Near the end of a helix in the Asp23/Gls24 family envelope stress response protein from Eubacteriales sits a methionine, a flexible, oily side chain beside a stretch of other nonpolar residues. This site was the target for a 92-residue minibinder.

Target sequence: MAQKNQYNAYTIYDDHTTGTVQIADEVAATIVALAATEVEGVASLGGNITHEKAARAGARALAKGVKAEITEGVISVRLIIIMKYGYNIPETTIKVQEKVKSALETMIGLEVAEVNVSVADVALDNDK

Starting binder: SEILDELEFFLNIFKKNRGGKPWEEGKKPDLKFMKRLLKLFIEMVKEEAEEDEDLVEELEELLMEIFDDEDDDEETFEKMIKILEKIIKKLS

Every structure and change in binding described here was computed, and none was measured.

At the start, the binder's first helix laid Phe9 on the target's Ile23, Ala24 and Val27. Its second helix brought Phe33, Met34 and Leu37 to a patch formed by the target's Ile31, Leu34 and Met107. Each round mutated the best design so far, the parent.

With M34E and L37K, the binder likely ranked far below the parent. Its Met34 had rested on the target's Met107, and its Leu37 on the target's Ile31 and Leu34. The variant had no reliable pose, probably because burying charges against hydrocarbon costs them their water.

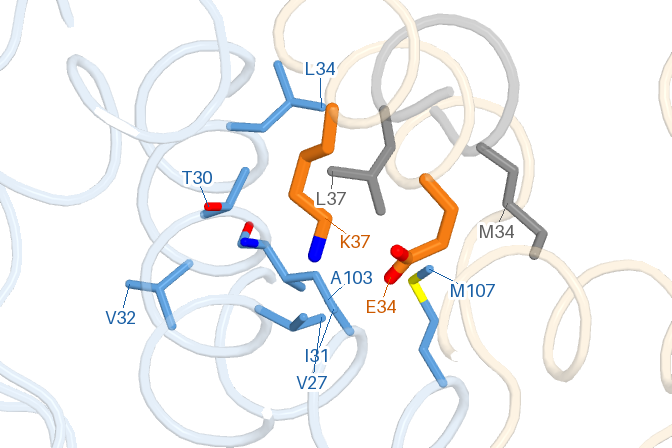
L37K and M34E on the parent's pose near target Ile31, Leu34 and Met107, with old side chains gray, new ones orange and target residues blue. Throughout, dashed lines are the polar contacts of just the one model drawn; the text follows the consensus of the predictions, so the two can differ.

Edited by F9I and K16R, the binder was expected to hold the target more strongly, and became the parent. Ile9 covered the same target residues as the phenylalanine, while Arg16, like the lysine, only grazed the target. The binder's Glu6 and Asn17 gained packing on target Val27 and Met107, respectively, so a smaller side chain may have let the helix settle.

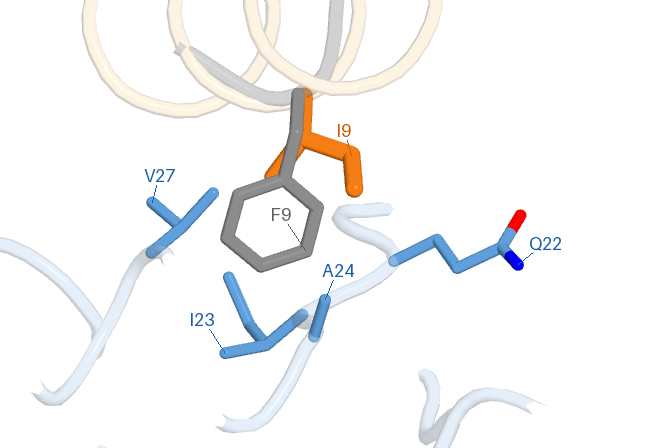
F9I beside target Ile23, Ala24 and Val27, with the old binder overlaid on the new pose.

According to the prediction, the E2I and M44E variant bound about as well as the parent, which stayed. Ile2 merely brushed the target's Arg60. Where Met44 had leaned on that arginine, Glu44 made a salt bridge and a backbone hydrogen bond, perhaps just repaying the lost packing.

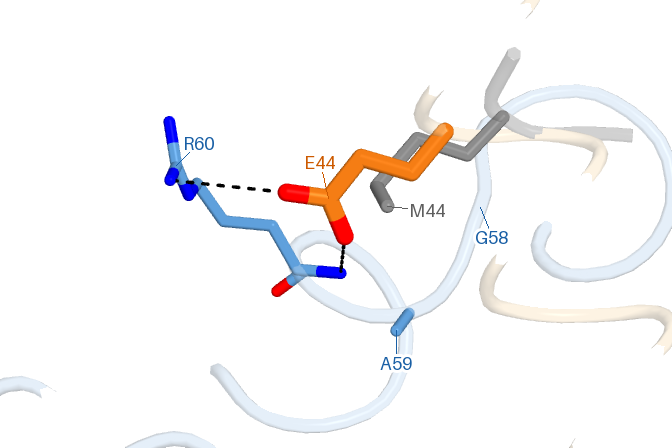
M44E beside target Gly58, Ala59 and Arg60.

Due to F33D and E43M, the modelled interaction was badly undermined. No dependable pose emerged. The binder's Glu43 had lacked a lasting contact, but its Phe33 had spanned the target's Ile31, Leu34, Ala35, Glu38 and Met107. A short, charged aspartate could hardly replace that ring, making it the likelier culprit.

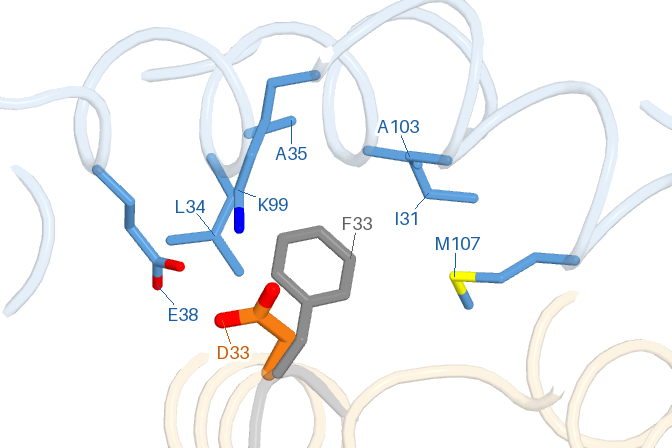
F33D on the parent's pose, among target Ile31, Leu34, Glu38 and Met107.

What E2H and E6R did to predicted binding was weaken it. His2 found no stable partner. Arg6 turned a repulsion with the target's Glu26 into a salt bridge, but gave up Glu6's packing on target Val27. An exposed ion pair may have been worth less than that fit.

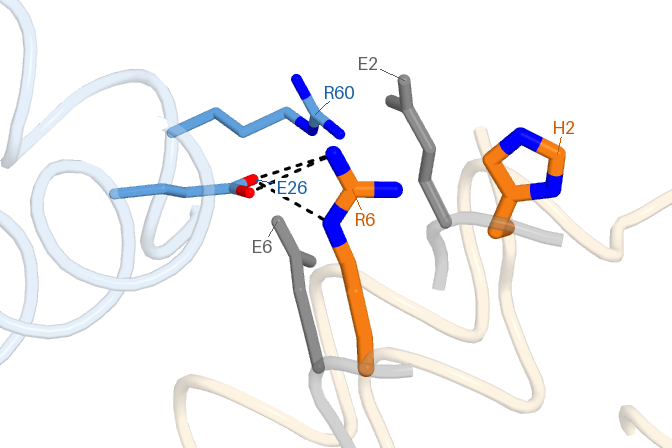
E6R and E2H near target Glu26 and Arg60, with the old binder overlaid on the new pose.

Carrying N17E and W23M, the design likely fell far below the parent. Asn17 had touched the target's Met107 and hydrogen-bonded to its backbone, and the variant could not be placed with confidence. Glutamate lacks the amide's hydrogen-bond donor, though Trp23, with no regular target contact, may also have supported the binder's own fold.

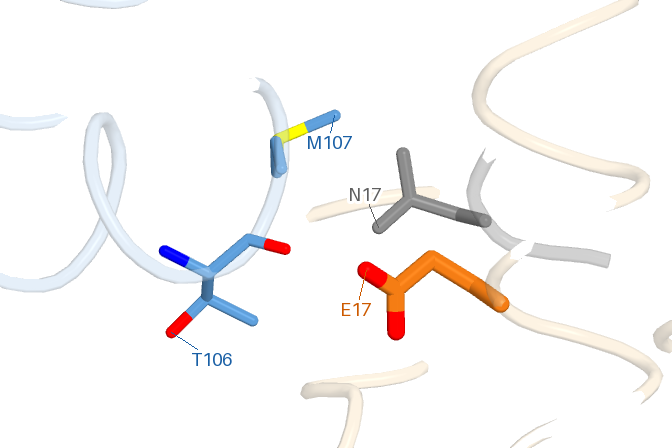
N17E beside target Thr106 and Met107.

With E6D, I9M and K21N, the binder was predicted to bind less strongly. Asp6 and Met9 kept their predecessors' partners, and Asn21 skimmed target Thr106. Elsewhere, the binder's Ile13 left target Ile108 and its Glu24 neared target Glu105, an unfavorable pairing that may have contributed.

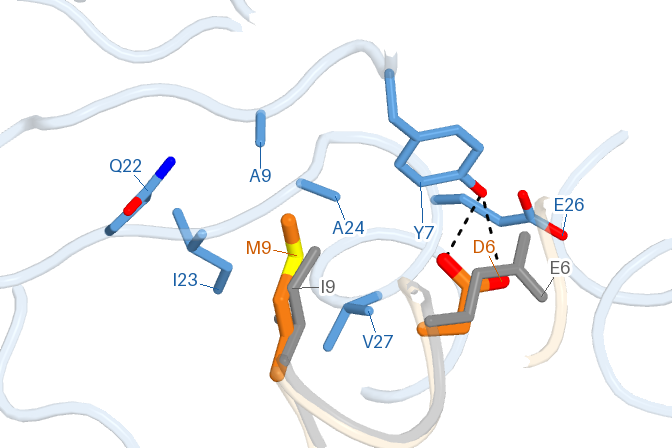
I9M and E6D near target Ile23, Ala24, Glu26 and Val27.

The prediction had the I3Q, R16I and N17W variant binding far worse than the parent. Gln3 remained marginal, Ile16 reached the target's Tyr13 and Val21, and Trp17 preserved the asparagine's contacts. However, the binder's Ile13 and Met34 both lost target Met107, suggesting that the new bulk pried them away.

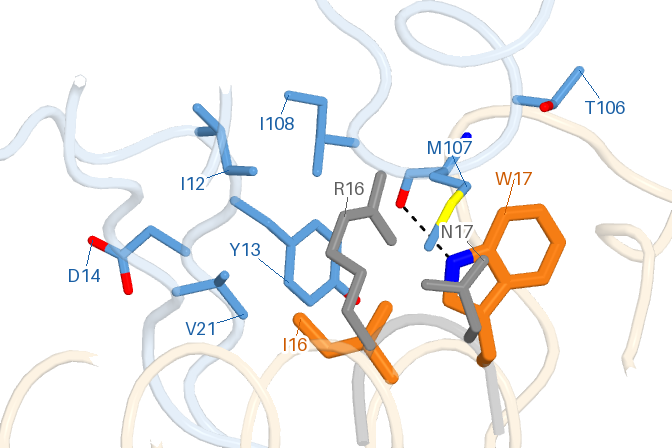
R16I and N17W near target Tyr13, Val21 and Met107.

R16H, L37I and F41H undermined the computed interaction. Neither histidine held a contact, and Ile37 traded the target's Ile31 for Met107. The whole binder shifted, gaining some contacts but losing its packing on target Val27 through Glu6 and on target Arg60 through Met44. Isoleucine's different branching may have fitted the patch less well.

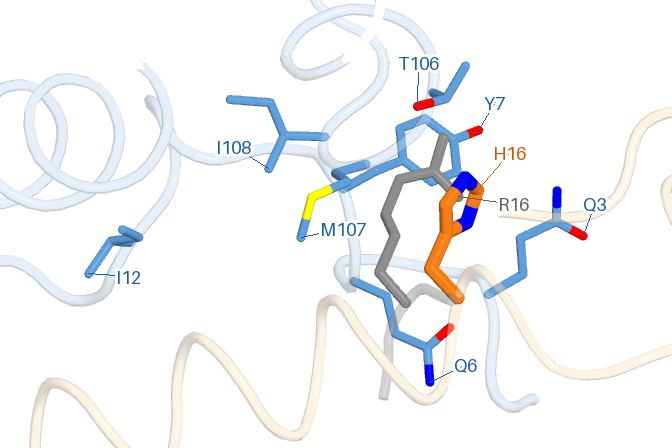
R16H near target Thr106, Met107 and Ile108.

The effect of E2Q, R16N and L37N was to weaken predicted binding sharply. The variant had no trustworthy pose. Binder positions 2 and 16 had offered little contact, so suspicion fell on Asn37, a polar amide replacing the leucine against target Ile31 and Leu34.

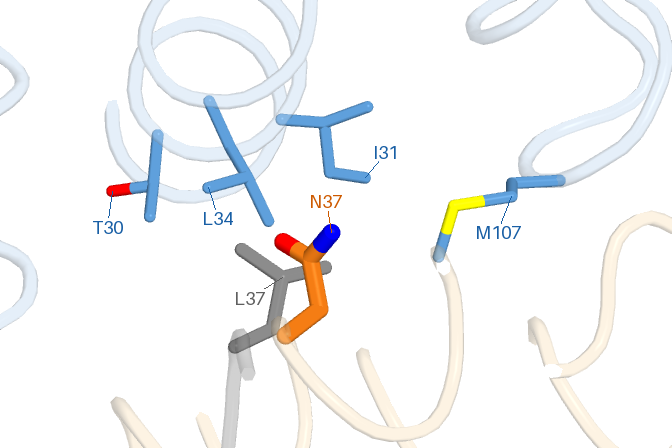
L37N facing target Thr30, Ile31, Leu34 and Met107.

With E6D and N17R, the binder likely ranked below the parent. The shorter Asp6 lost the target's Val27 while staying near its like-charged Glu26. Arg17 gave up both the packing and the hydrogen bond to target Met107. Either loss could explain the decline.

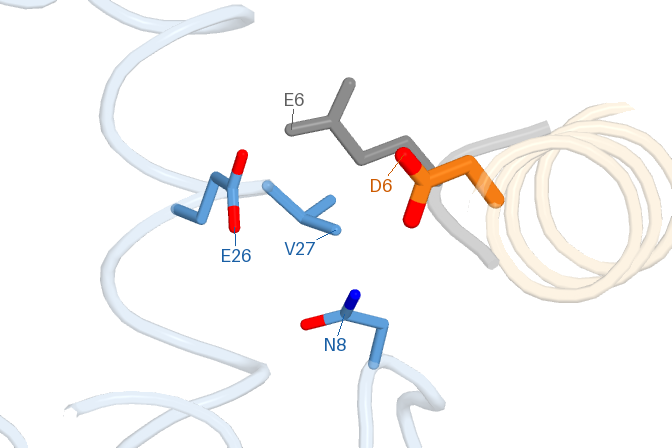
E6D beside target Glu26 and Val27.

Given E2R, L40R and M44Q, the binder was expected to bind more strongly, and became the new parent. Arg2, replacing an idle glutamate, formed a salt bridge with target Glu26 and lay against target Arg60 despite their like charges. Where Leu40 had touched lightly, Arg40 hydrogen-bonded to the backbone of target Ala54 and Ala57. Gln44 kept the methionine's packing and added hydrogen bonds to the backbone of target Ala59 and Arg60. Exposed backbone here plausibly suited long polar side chains.

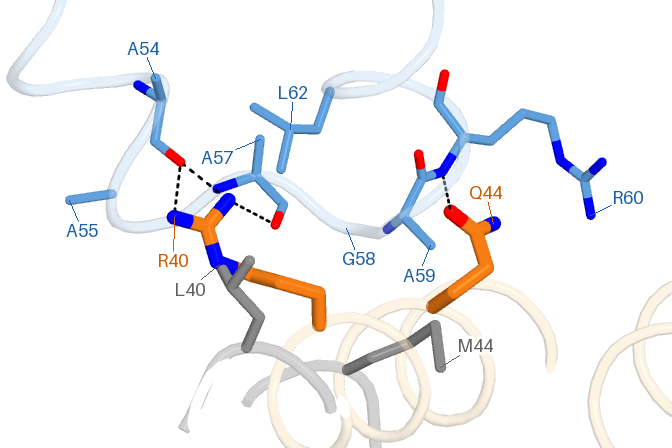
L40R and M44Q near target Ala54, Ala57, Ala59 and Arg60.

According to the prediction, the I9L, K15R and Q44S variant bound far worse. Leu9 kept the same partners, and Arg15 had no consistent ones. Ser44 retained the bond to target Ala59 but lost target Arg60, presumably for lack of reach, and the binder's Leu37 slipped off target Thr30.

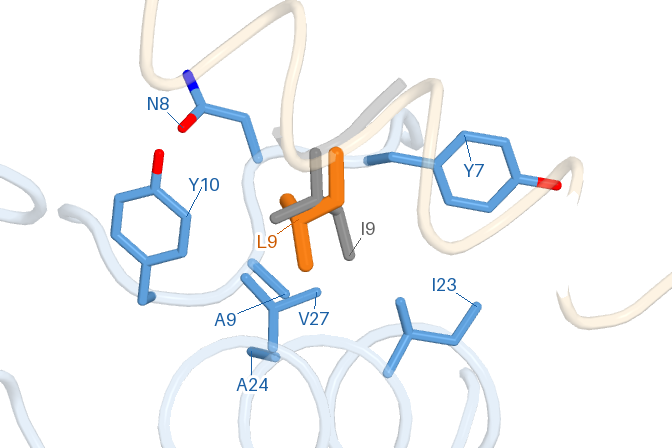
I9L beside target Ile23, Ala24 and Val27.

Due to D30T and R40L, the modelled interaction was reinforced, and both were carried forward. Binder position 30 made no lasting target contact either way. The restored Leu40 surrendered the arginine's side-chain hydrogen bonds but nestled against target Leu34, Ala59 and Leu62, while the binder's Asn17 and Pro29 gained packing on target Met107. In hindsight, the previous gain probably owed more to Arg2 or Gln44 than to Arg40.

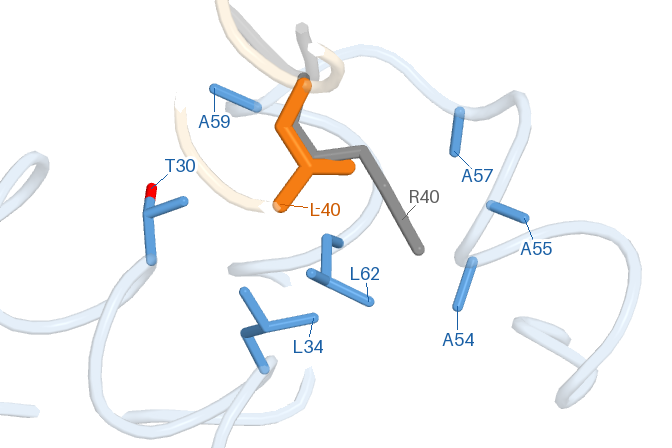
R40L among target Leu34, Ala59 and Leu62.

What E48D and D71E did to predicted binding was weaken it. Asp48 kept the salt bridge to target Arg60, and position 71 stayed off the interface. The binder's Arg36 stopped packing on target Glu38, but the contacts offered no clear cause.

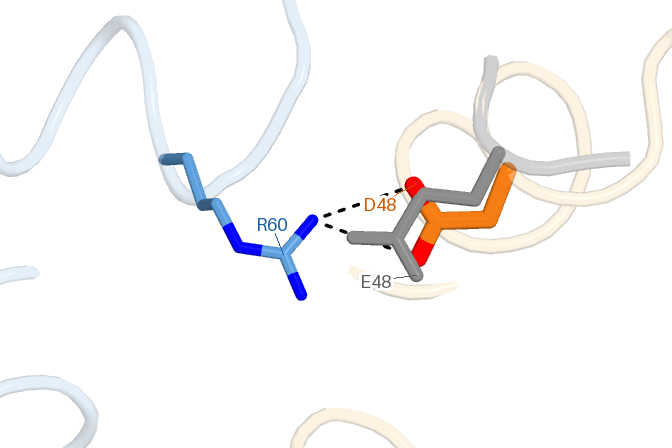
E48D beside target Arg60.

With D5E and F67L, the design likely ranked below the parent. Glu5 gained a hydrogen bond to the target's Tyr7 but lost the aspartate's packing on target Lys4. Binder position 67 had no steady target contact, so shrinking it may instead have loosened the binder's fold.

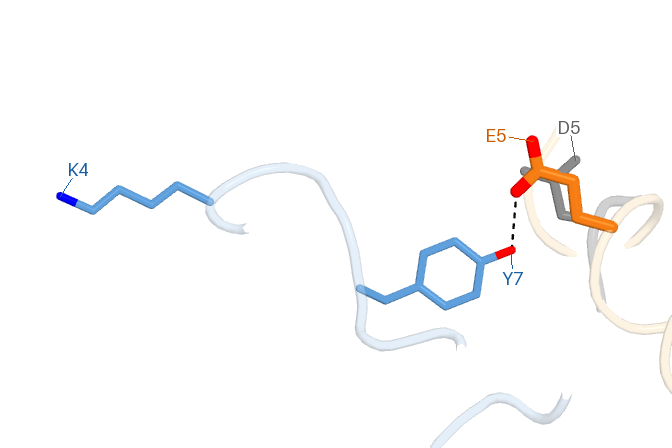
D5E near target Lys4 and Tyr7.

Edited by E48D and D54E, the binder was expected to bind less strongly. The salt bridge to target Arg60 again survived, position 54 stayed away from the target, and the binder's Pro29 lost target Thr106. Two declines with Asp48 hinted that glutamate's extra length mattered, though that mutation was never tried alone.

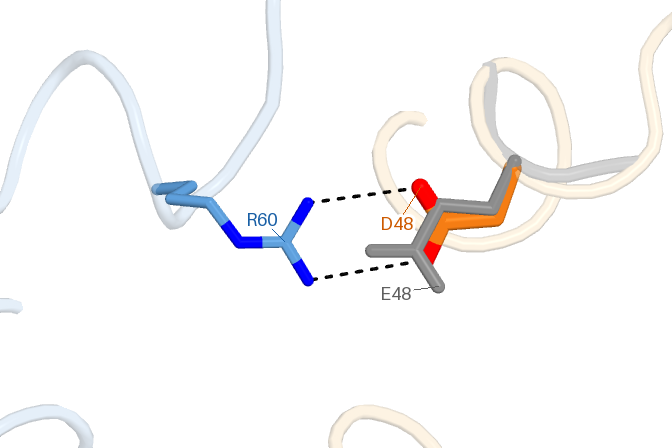
E48D beside target Arg60, with the old binder overlaid on the new pose.

The best design was the parent produced by D30T and R40L. It differed from the start by E2R, F9I, K16R, D30T and M44Q, and was predicted to bind far better, with a confidently modelled interface.

Final binder: SRILDELEIFLNIFKRNRGGKPWEEGKKPTLKFMKRLLKLFIEQVKEEAEEDEDLVEELEELLMEIFDDEDDDEETFEKMIKILEKIIKKLS

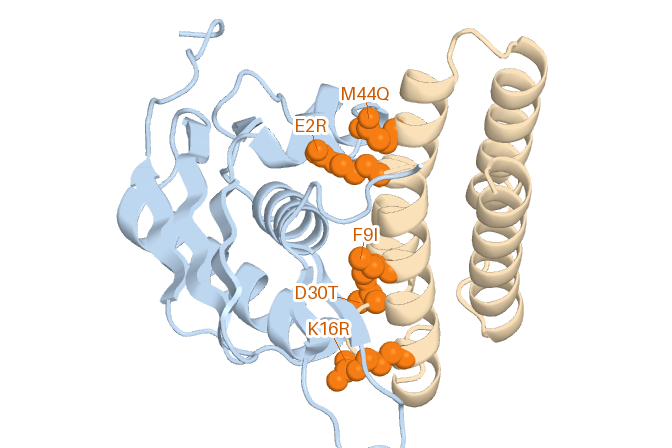
The final complex, with the target pale blue, the binder pale orange and side chains changed from the start as orange spheres.

Above all, the predictions favored a nonpolar core: binder Phe33, Met34 and Leu37 over target Ile31, Leu34 and Met107, extended by binder Leu40. On the first helix, they favored a compact Ile9 against target Ile23 and Val27, with Ile13 and the small amide of Asn17 on target Met107. At the rim, they favored side chains with reach: binder Arg2 toward target Glu26, Gln44 toward the backbone of target Ala59 and Arg60, and Glu48 toward that arginine's charge.

Since mutations always came in groups, these preferences remained inferences. The predictions argued against charged or polar replacements in the core, against replacing binder Asn17 with charge or bulk, and against shortening binder positions 44 and 48. A new salt bridge or hydrogen bond was no guarantee of better predicted binding when packing was lost alongside it.